Side-chain replacements in a minibinder against a STAS/SEC14 domain-containing protein from Campylobacterales

Target sequence: MLTHGLSMGIKRVDEKSFFLSFKAIGTLTHEDYIRITPILDAALAEVKEPKINVFMDISQLEGWEARAVWDDFKIGLKYKFKFNKIAIYGHHALVDYGVKIASWFMSGEIKQFENRNEALRWING

Starting binder sequence: MSAEERFIEIAKKLGFSDEEIQKILENPDENPEIIIDLLKKLGRADPEDRKELLEYLYRLVFKKQ

Computed backbone of the complex, before any changes:
């Protein structure tokens, strides 16, 4: 049984647009980010100016190791002007604070949802 | 003033020691707790300082590697 992990799906929606889905379980570690970061970077590098929509399922998230917080922040920083809509399914205090920080430097919209299908409909609407 | 000098100035305003700042500049990946503390204190900085600090962190991580 998986006690922690970060899973990622990537879908190219059109010539420049991507849909990323993440599911976070337990306390995320540096190793969780090592697995996904090269795959994400390679996929997004196929387009010079990608437009990125994100769905994040944090309903089973318990927290982050310090190194994993930094890993997550680096991804946000790297693509800060490429995000369009970020839908978050679930709640966590660190995520709430992270949304506030992101609002200071990122373009795009971030919304939190109690219902998974509502989040997905908002990204697609 | 160089971008690095501005980063140092901003970090000092937020209360970081010279030692802490040097650790960030030399090896940010190995000092995540200091960087997290810096991010927690961003709300104390005025908006222009926040922008400059975040832009330099981007350069430190992505453009000097």

The site is a largely helical surface of the target, where Ala66, Val69, Trp70, Phe73, Leu77, Tyr97, Ile101, Trp104 and Phe105 offer hydrophobic packing and Arg67, Lys74, Lys78, Lys80 and Lys100 add positive charge. The binder meets it with helices 3 and 4 and the loop before helix 3. Residues numbered up to 65 below are the binder's, and all higher numbers are the target's. All structures and binding outcomes here are computed, not measured. Each mutant is built on and compared with the reference, the best design so far, which is initially the starting binder.

Carrying Asp29Tyr, Glu30Asp and Glu33Gln, the binder is predicted to be far weaker than the reference. No reliable pose emerges. In the reference, loop residue Asp29 hydrogen-bonds to the target's Trp70, pairs with Lys74 and makes a backbone hydrogen bond to Arg67, while Glu30 grazes Arg67 and Glu33 rests on Ala66. Tyrosine cannot form the salt bridge, a plausible cause, although its effect is not isolated.

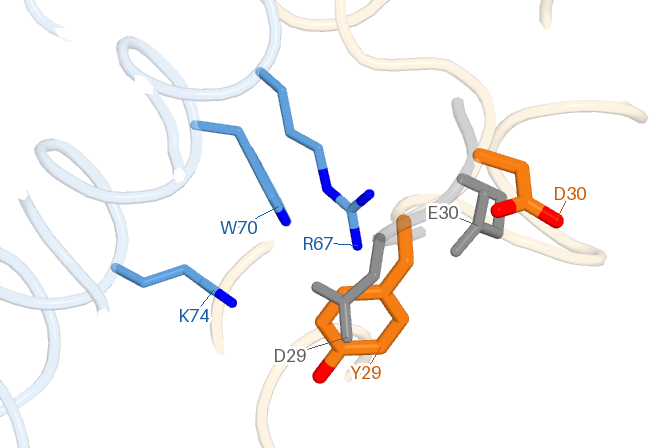
Asp29Tyr and Glu30Asp near Arg67, Trp70 and Lys74, with old side chains gray, new ones orange and target residues blue, as in all close-ups. The close-ups each come from a single predicted structure, whose polar contacts are dashed; the text goes by what most predictions agree on, which may be fewer bonds.

With Ile36Val and Leu39Ile in place, the target is engaged better in the model than by the reference. Both lie in helix 3. The smaller Val36 still packs against Ala66 and Val69, and Ile39 stays on Phe73 but lacks the backbone hydrogen bond that Leu39 makes to Tyr97. The contacts do not explain the gain, which may reflect a closer fit of the β-branched pair. This mutant becomes the reference.

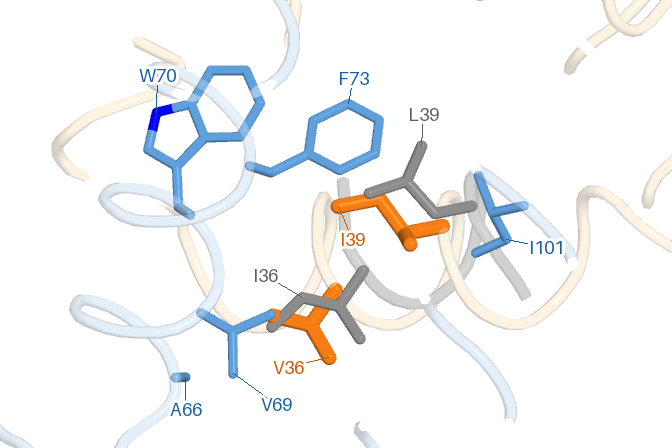
Leu39Ile and Ile36Val with target residues Ala66, Val69, Trp70, Phe73 and Ile101.

In comparison to the reference, the binder carrying Phe16Met, Lys40Ala and Lys64Gly shows a loss of predicted affinity. Ala40 keeps the backbone hydrogen bond to Tyr97, loop positions 16 and 64 remain out of steady contact, and Glu30 even gains a salt bridge to Arg67. The interface gives no clear reason, and the cost may lie within the binder's own fold.

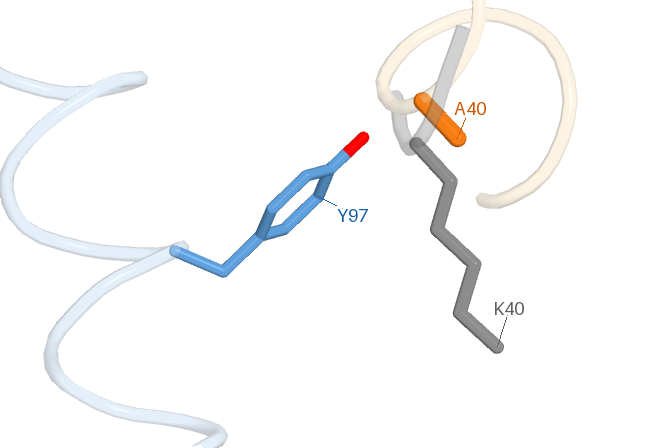
Lys40Ala beside the target's Tyr97.

Carrying Arg50Trp, Val61Ile and Phe62Leu, the binder is expected to be weaker than the reference. In helix 4, Trp50 lies on Trp104 as the arginine does, and Ile61 adds Leu77 to its partners Trp70 and Lys74. Leu62, however, loses the phenylalanine's hold on Lys74, Leu77 and Lys78. A broad ring is probably better at covering leucine and the aliphatic stems of lysines.

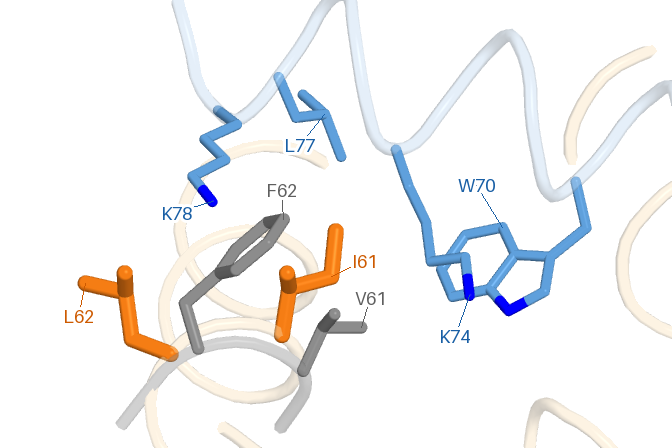
Val61Ile and Phe62Leu with target residues Trp70, Lys74, Leu77 and Lys78.

With Gly43Tyr and Leu57Pro in place, modelled engagement of the target is much worse than with the reference. Tyr43 trades the glycine's backbone hydrogen bond to Tyr97 for packing against Tyr97, Lys100, Ile101 and Trp104, and the bond from Lys40 to Tyr97 also goes. Pro57 loses the leucine's light contact with Trp70, Phe73 and Leu77. Proline may distort helix 4, and the bulky tyrosine may displace helix 3.

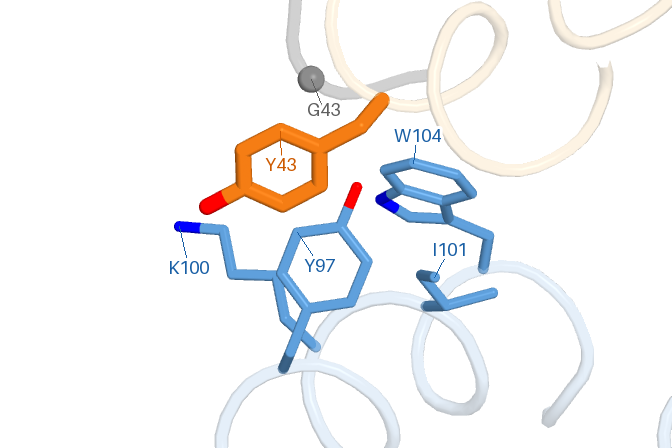
Gly43Tyr among the target's Tyr97, Lys100, Ile101 and Trp104.

Relative to the reference, the binder carrying Val36Ala, Ile39Leu and Glu55Lys shows a large drop in computed affinity. Ala36 no longer reaches Ala66 and Val69, and Phe62 slips off Lys74. Leu39 stays on Phe73 and regains its backbone bond to Tyr97. Position 55 has no steady contact in either design, but lysine puts a positive charge near the target's Lys80. Lost packing and repulsion could both contribute.

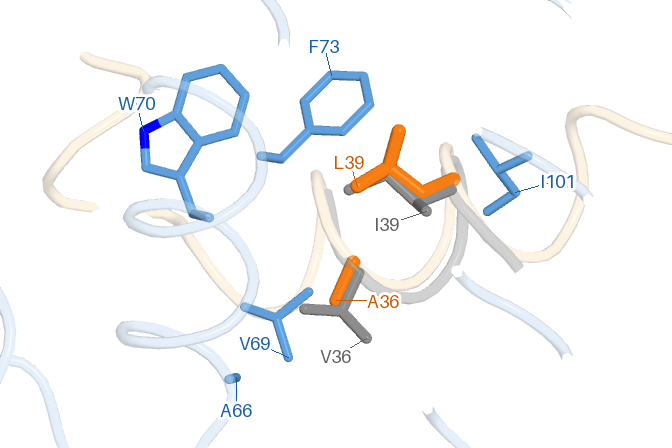
Ile39Leu and Val36Ala with target residues Ala66, Val69, Trp70, Phe73 and Ile101.

Carrying Ile39Leu and Lys40Pro, the binder is predicted to be weaker than the reference. Leu39 remains against Phe73, and Pro40 keeps the backbone bond to Tyr97 while also packing on its ring. Since these contacts survive, the likelier causes are strain from proline in helix 3 or a poorer fit of leucine.

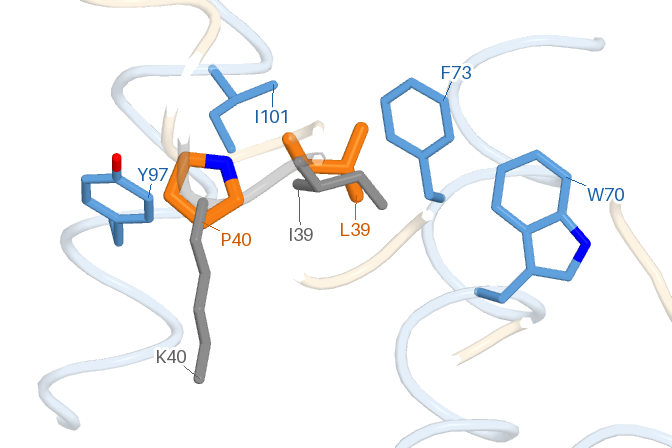
Ile39Leu and Lys40Pro with target residues Trp70, Phe73, Tyr97 and Ile101.

With Lys40Ile and Lys63Leu in place, the target is engaged about as well in the model as by the reference. Ile40 retains the backbone bond and adds packing against Tyr97, Arg50 picks up Phe105, and position 63 stays clear of the target. The extra packing brings no evident benefit, and the reference is retained.

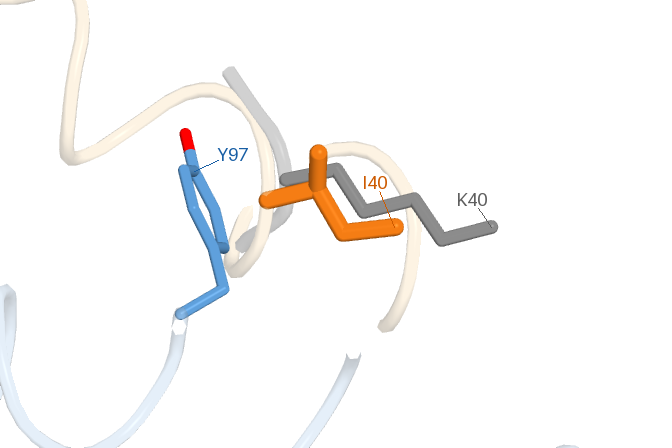
Lys40Ile beside the target's Tyr97.

Against the reference, the binder carrying Pro28Tyr, Pro32Ile and Tyr58Ile shows a large loss of predicted affinity. Tyr28 turns a glancing contact with Trp70 into packing, Ile32 adds Trp70 to Ala66 and Arg67, and Ile39 also meets Trp70. Ile58 keeps Leu77 and reaches Lys80. Meanwhile Asp29 loses its hydrogen bond to Trp70 and its salt bridge to Lys74, and Leu54 leaves Phe73. The two prolines may hold the loop in the shape that Asp29 needs.

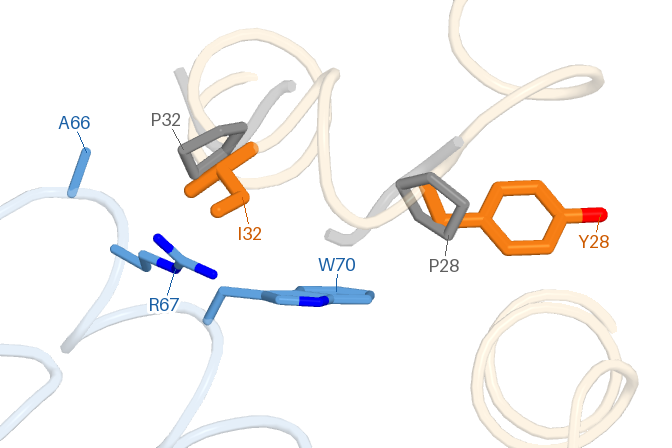
Pro32Ile and Pro28Tyr with target residues Ala66, Arg67 and Trp70.

Carrying Pro32Lys, Lys40Arg and Leu42Phe, the binder is expected to be far weaker than the reference. The model cannot place it with confidence. In the reference, Pro32 sits against Ala66 and Arg67, the Lys40 backbone bonds to Tyr97, and Leu42 contacts Ile101. Losing the rigid proline, setting lysine beside Arg67 or crowding Ile101 could each be responsible.

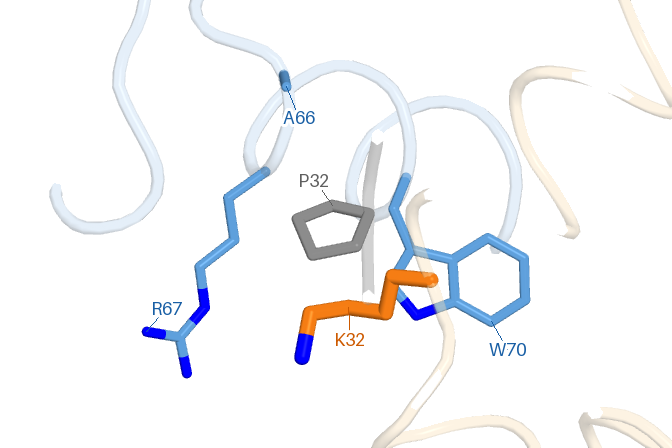
Pro32Lys near the target's Ala66, Arg67 and Trp70.

With Leu42Phe, Leu57Lys and Phe62Tyr in place, predicted engagement of the target is much worse than with the reference. Again the pose is uncertain. The replacements enlarge the side chain on Ile101, put a charge beside Trp70, Phe73 and Leu77, and add a hydroxyl to the ring on Lys74, Leu77 and Lys78. Phe42 is shared with the preceding mutant, which makes it suspect without isolating it.

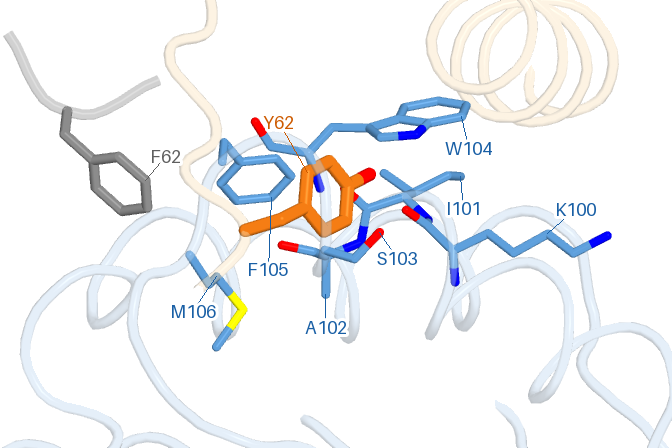
Phe62Tyr, with the mutant laid onto the earlier design's pose and target residues Lys100 to Met106 drawn.

In comparison to the reference, the binder carrying Glu55Asp and Lys64Gly shows a gain in predicted affinity. Asp55 forms a salt bridge with the target's Lys80, which Glu55 makes in the starting binder but not in the reference. Pro28 now packs against Trp70 and Leu54 against Trp104, while Gly64 remains off the interface. The shorter acid may hold its charge more steadily by Lys80, though the glycine could also contribute. This mutant becomes the reference.

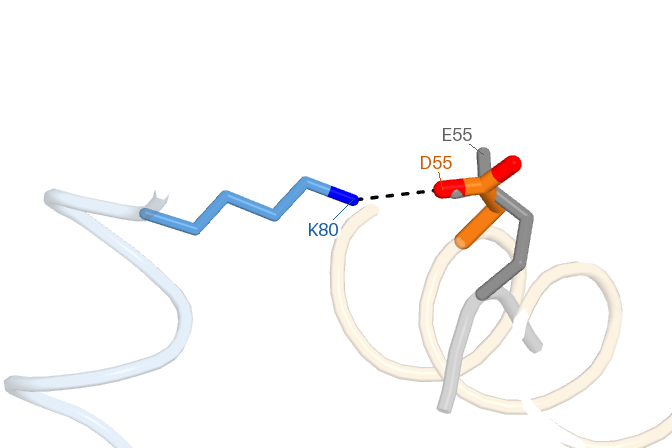
Glu55Asp beside the target's Lys80.

Carrying Leu54Arg and Leu57Ile, the binder is computed to be far weaker than the reference. Leu54 nestles among Phe73, Trp104 and Phe105, whereas Arg54 packs only on Phe105 and hydrogen-bonds to the Trp104 backbone. Ile57 presses on Trp70 and Phe73, and positions 39, 40 and 42 gain packing, but the Asp55 salt bridge and the contact of Phe62 with Lys74 disappear. A long, charged side chain in this aromatic cluster probably shifts helix 4.

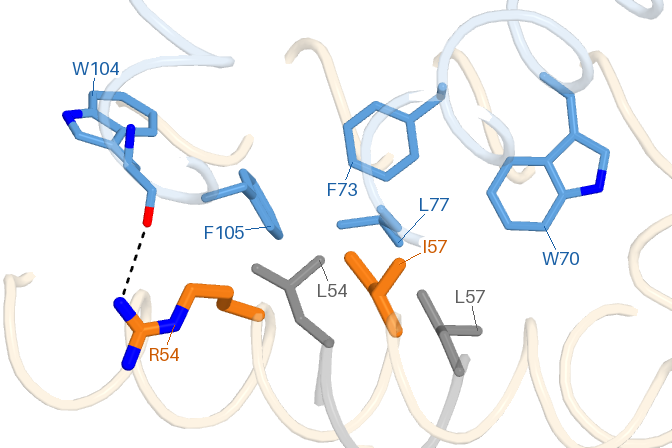
Leu54Arg and Leu57Ile with target residues Trp70, Phe73, Leu77, Trp104 and Phe105.

With Glu30Asp and Leu54Val in place, the target is expected to be engaged about as well as by the reference. Asp30 gives up a marginal contact with Arg67, and Val54 keeps only Phe105. Phe62 leaves Lys74, while Gly43 gains a backbone hydrogen bond to Lys100. Position 54 thus seems to tolerate a smaller hydrophobic residue better than a charged one. The reference is unchanged.

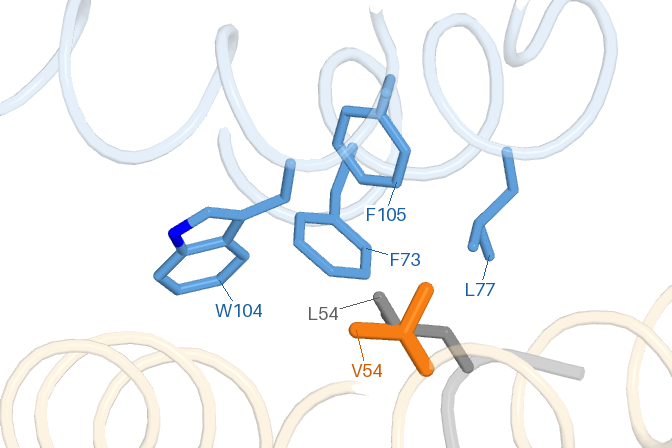
Leu54Val with target residues Phe73, Leu77, Trp104 and Phe105.

Relative to the reference, the binder carrying Glu19Lys, Ile35Met and Asp49Glu shows a gain in modelled affinity. Met35 in helix 3 packs against Trp70 as the isoleucine does, and Pro28 loses its packing there. Positions 19 and 49, in helices 2 and 4, have no steady target contact. Flexible methionine may follow the indole ring more closely, or the other replacements may steady their helices, but the contacts do not decide. This mutant becomes the reference.

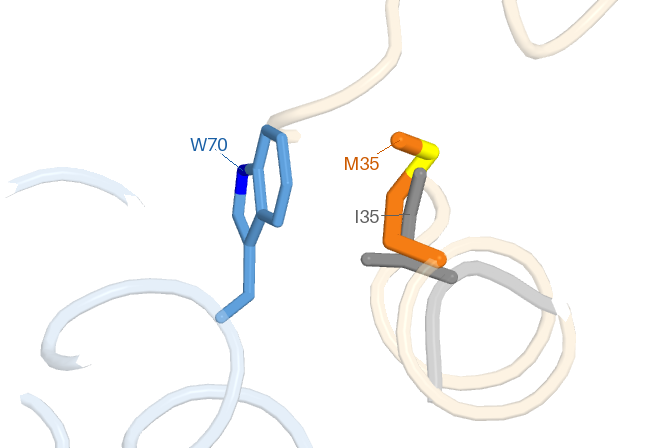
Ile35Met beside the target's Trp70.

Carrying Ala3Pro and Arg44Asn, the binder is predicted to be much the same in strength as the reference. Position 3 in helix 1 stays away from the target, and Asn44 only brushes Lys100, where the arginine has no steady partner. Both seem peripheral, and neither replacement is kept.

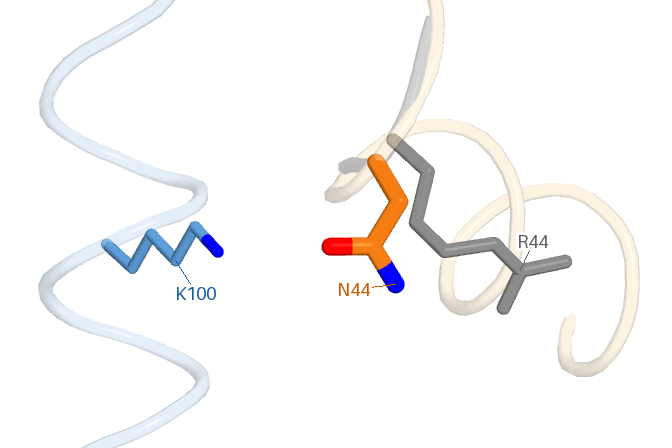
Arg44Asn near the target's Lys100.

With Ile39Phe and Asp55Glu in place, the target is engaged far worse in the model than by the reference. Ile39 fits against Phe73 and Ile101, whereas Phe39 leaves Ile101 for Val69 and Phe73, and Leu57 gains contact with Phe73. Glu55 only grazes Lys80 in place of the salt bridge. An oversized ring and a weakened charge pair are both plausible causes.

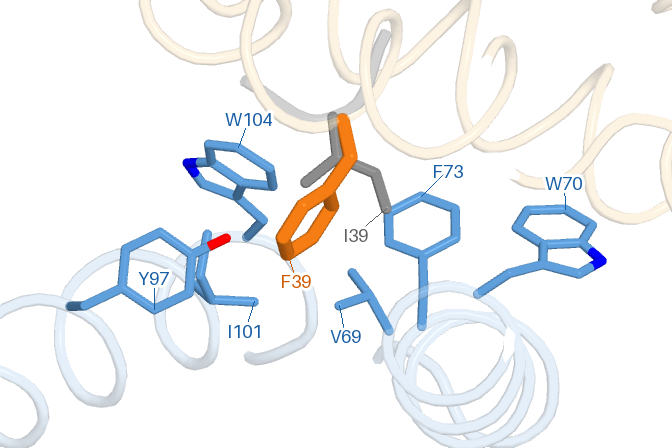
Ile39Phe among the target's Val69, Trp70, Phe73, Tyr97, Ile101 and Trp104.

Against the reference, the binder carrying Ala11Ser, Asp37Lys and Lys40Ile shows essentially no change in predicted affinity. Positions 11 and 37 make no steady target contact before or after. Lys40 only skims Tyr97 in this reference, so Ile40 gives up little by losing it. The reference stands.

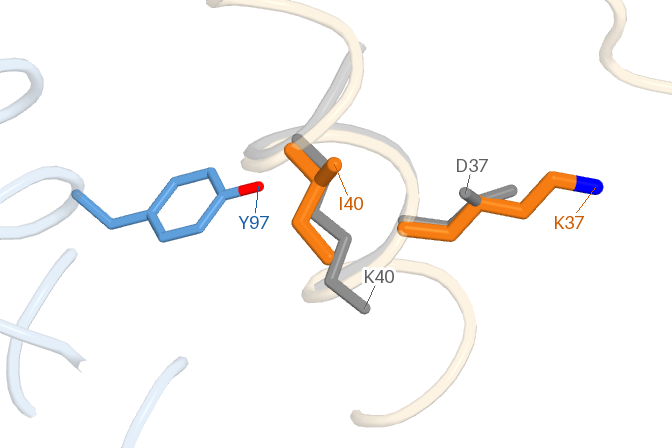
Lys40Ile and Asp37Lys with the target's Tyr97.

Carrying Glu30Lys and Lys51Glu, the binder is expected to be about as strong as the reference. Lys30 drops a faint contact with Arg67, Glu51 in helix 4 gains a salt bridge to Lys80, and Pro28 returns to Trp70. A further acid may add little where Asp55 already pairs with Lys80, or the two replacements may offset each other. Neither is kept.

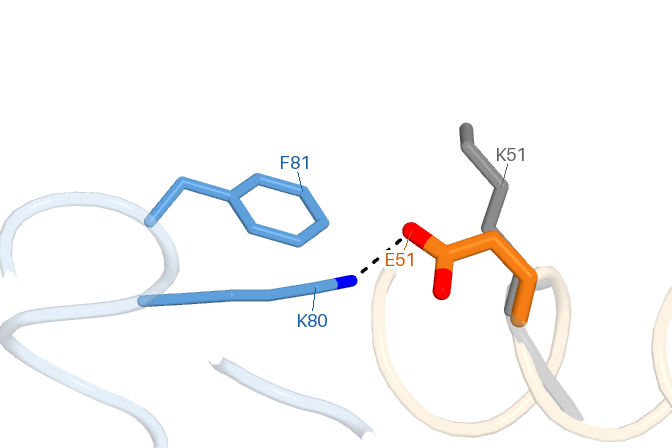
Lys51Glu near the target's Lys80 and Phe81.

The best design overall carries Glu19Lys, Ile35Met, Ile36Val, Leu39Ile, Asp49Glu, Glu55Asp and Lys64Gly. It is predicted to bind far better than the starting binder, with a confidently modelled interface.

Final binder sequence: MSAEERFIEIAKKLGFSDKEIQKILENPDENPEIMVDLIKKLGRADPEERKELLDYLYRLVFKGQ

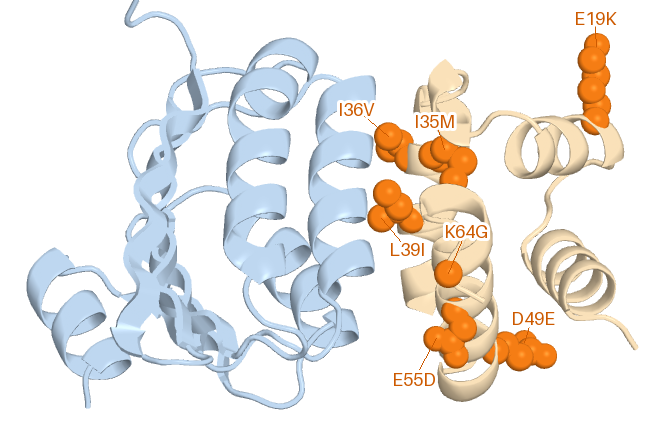
The whole final complex, with the target pale blue, the binder pale orange and side chains that differ from the start as orange spheres.

The predictions favor a hydrophobic face of moderately sized side chains, flanked by short acids. Because replacements are always combined, preferences at single positions are inferences. Helix 3 of the binder does best with Pro32 on the target's Ala66 and Arg67, Met35 on Trp70, Val36 on Ala66 and Val69, Ile39 on Phe73 and Ile101, and Leu42 on Trp104. In helix 4, position 54 suits leucine or valine by the aromatic cluster, Leu57 and Tyr58 cover Leu77, Val61 meets Trp70 and Lys74, and Phe62 spans Lys74, Leu77 and Lys78. At the edges, Asp29 pairs with Lys74 and hydrogen-bonds to Trp70, while Asp55 pairs with Lys80. Positions 30, 37, 44 and 63 appear permissive, and position 40 accepts isoleucine.

The predictions disfavor designs with aromatic bulk at binder positions 39, 42 or 43, alanine at 36, positive charge at 54, 55 or 57, or proline at 40 or 57, and those that replace Asp29, Pro32 or Phe62. Added packing is not enough in itself, particularly when it comes at the expense of the salt bridges to the target's Lys74 and Lys80.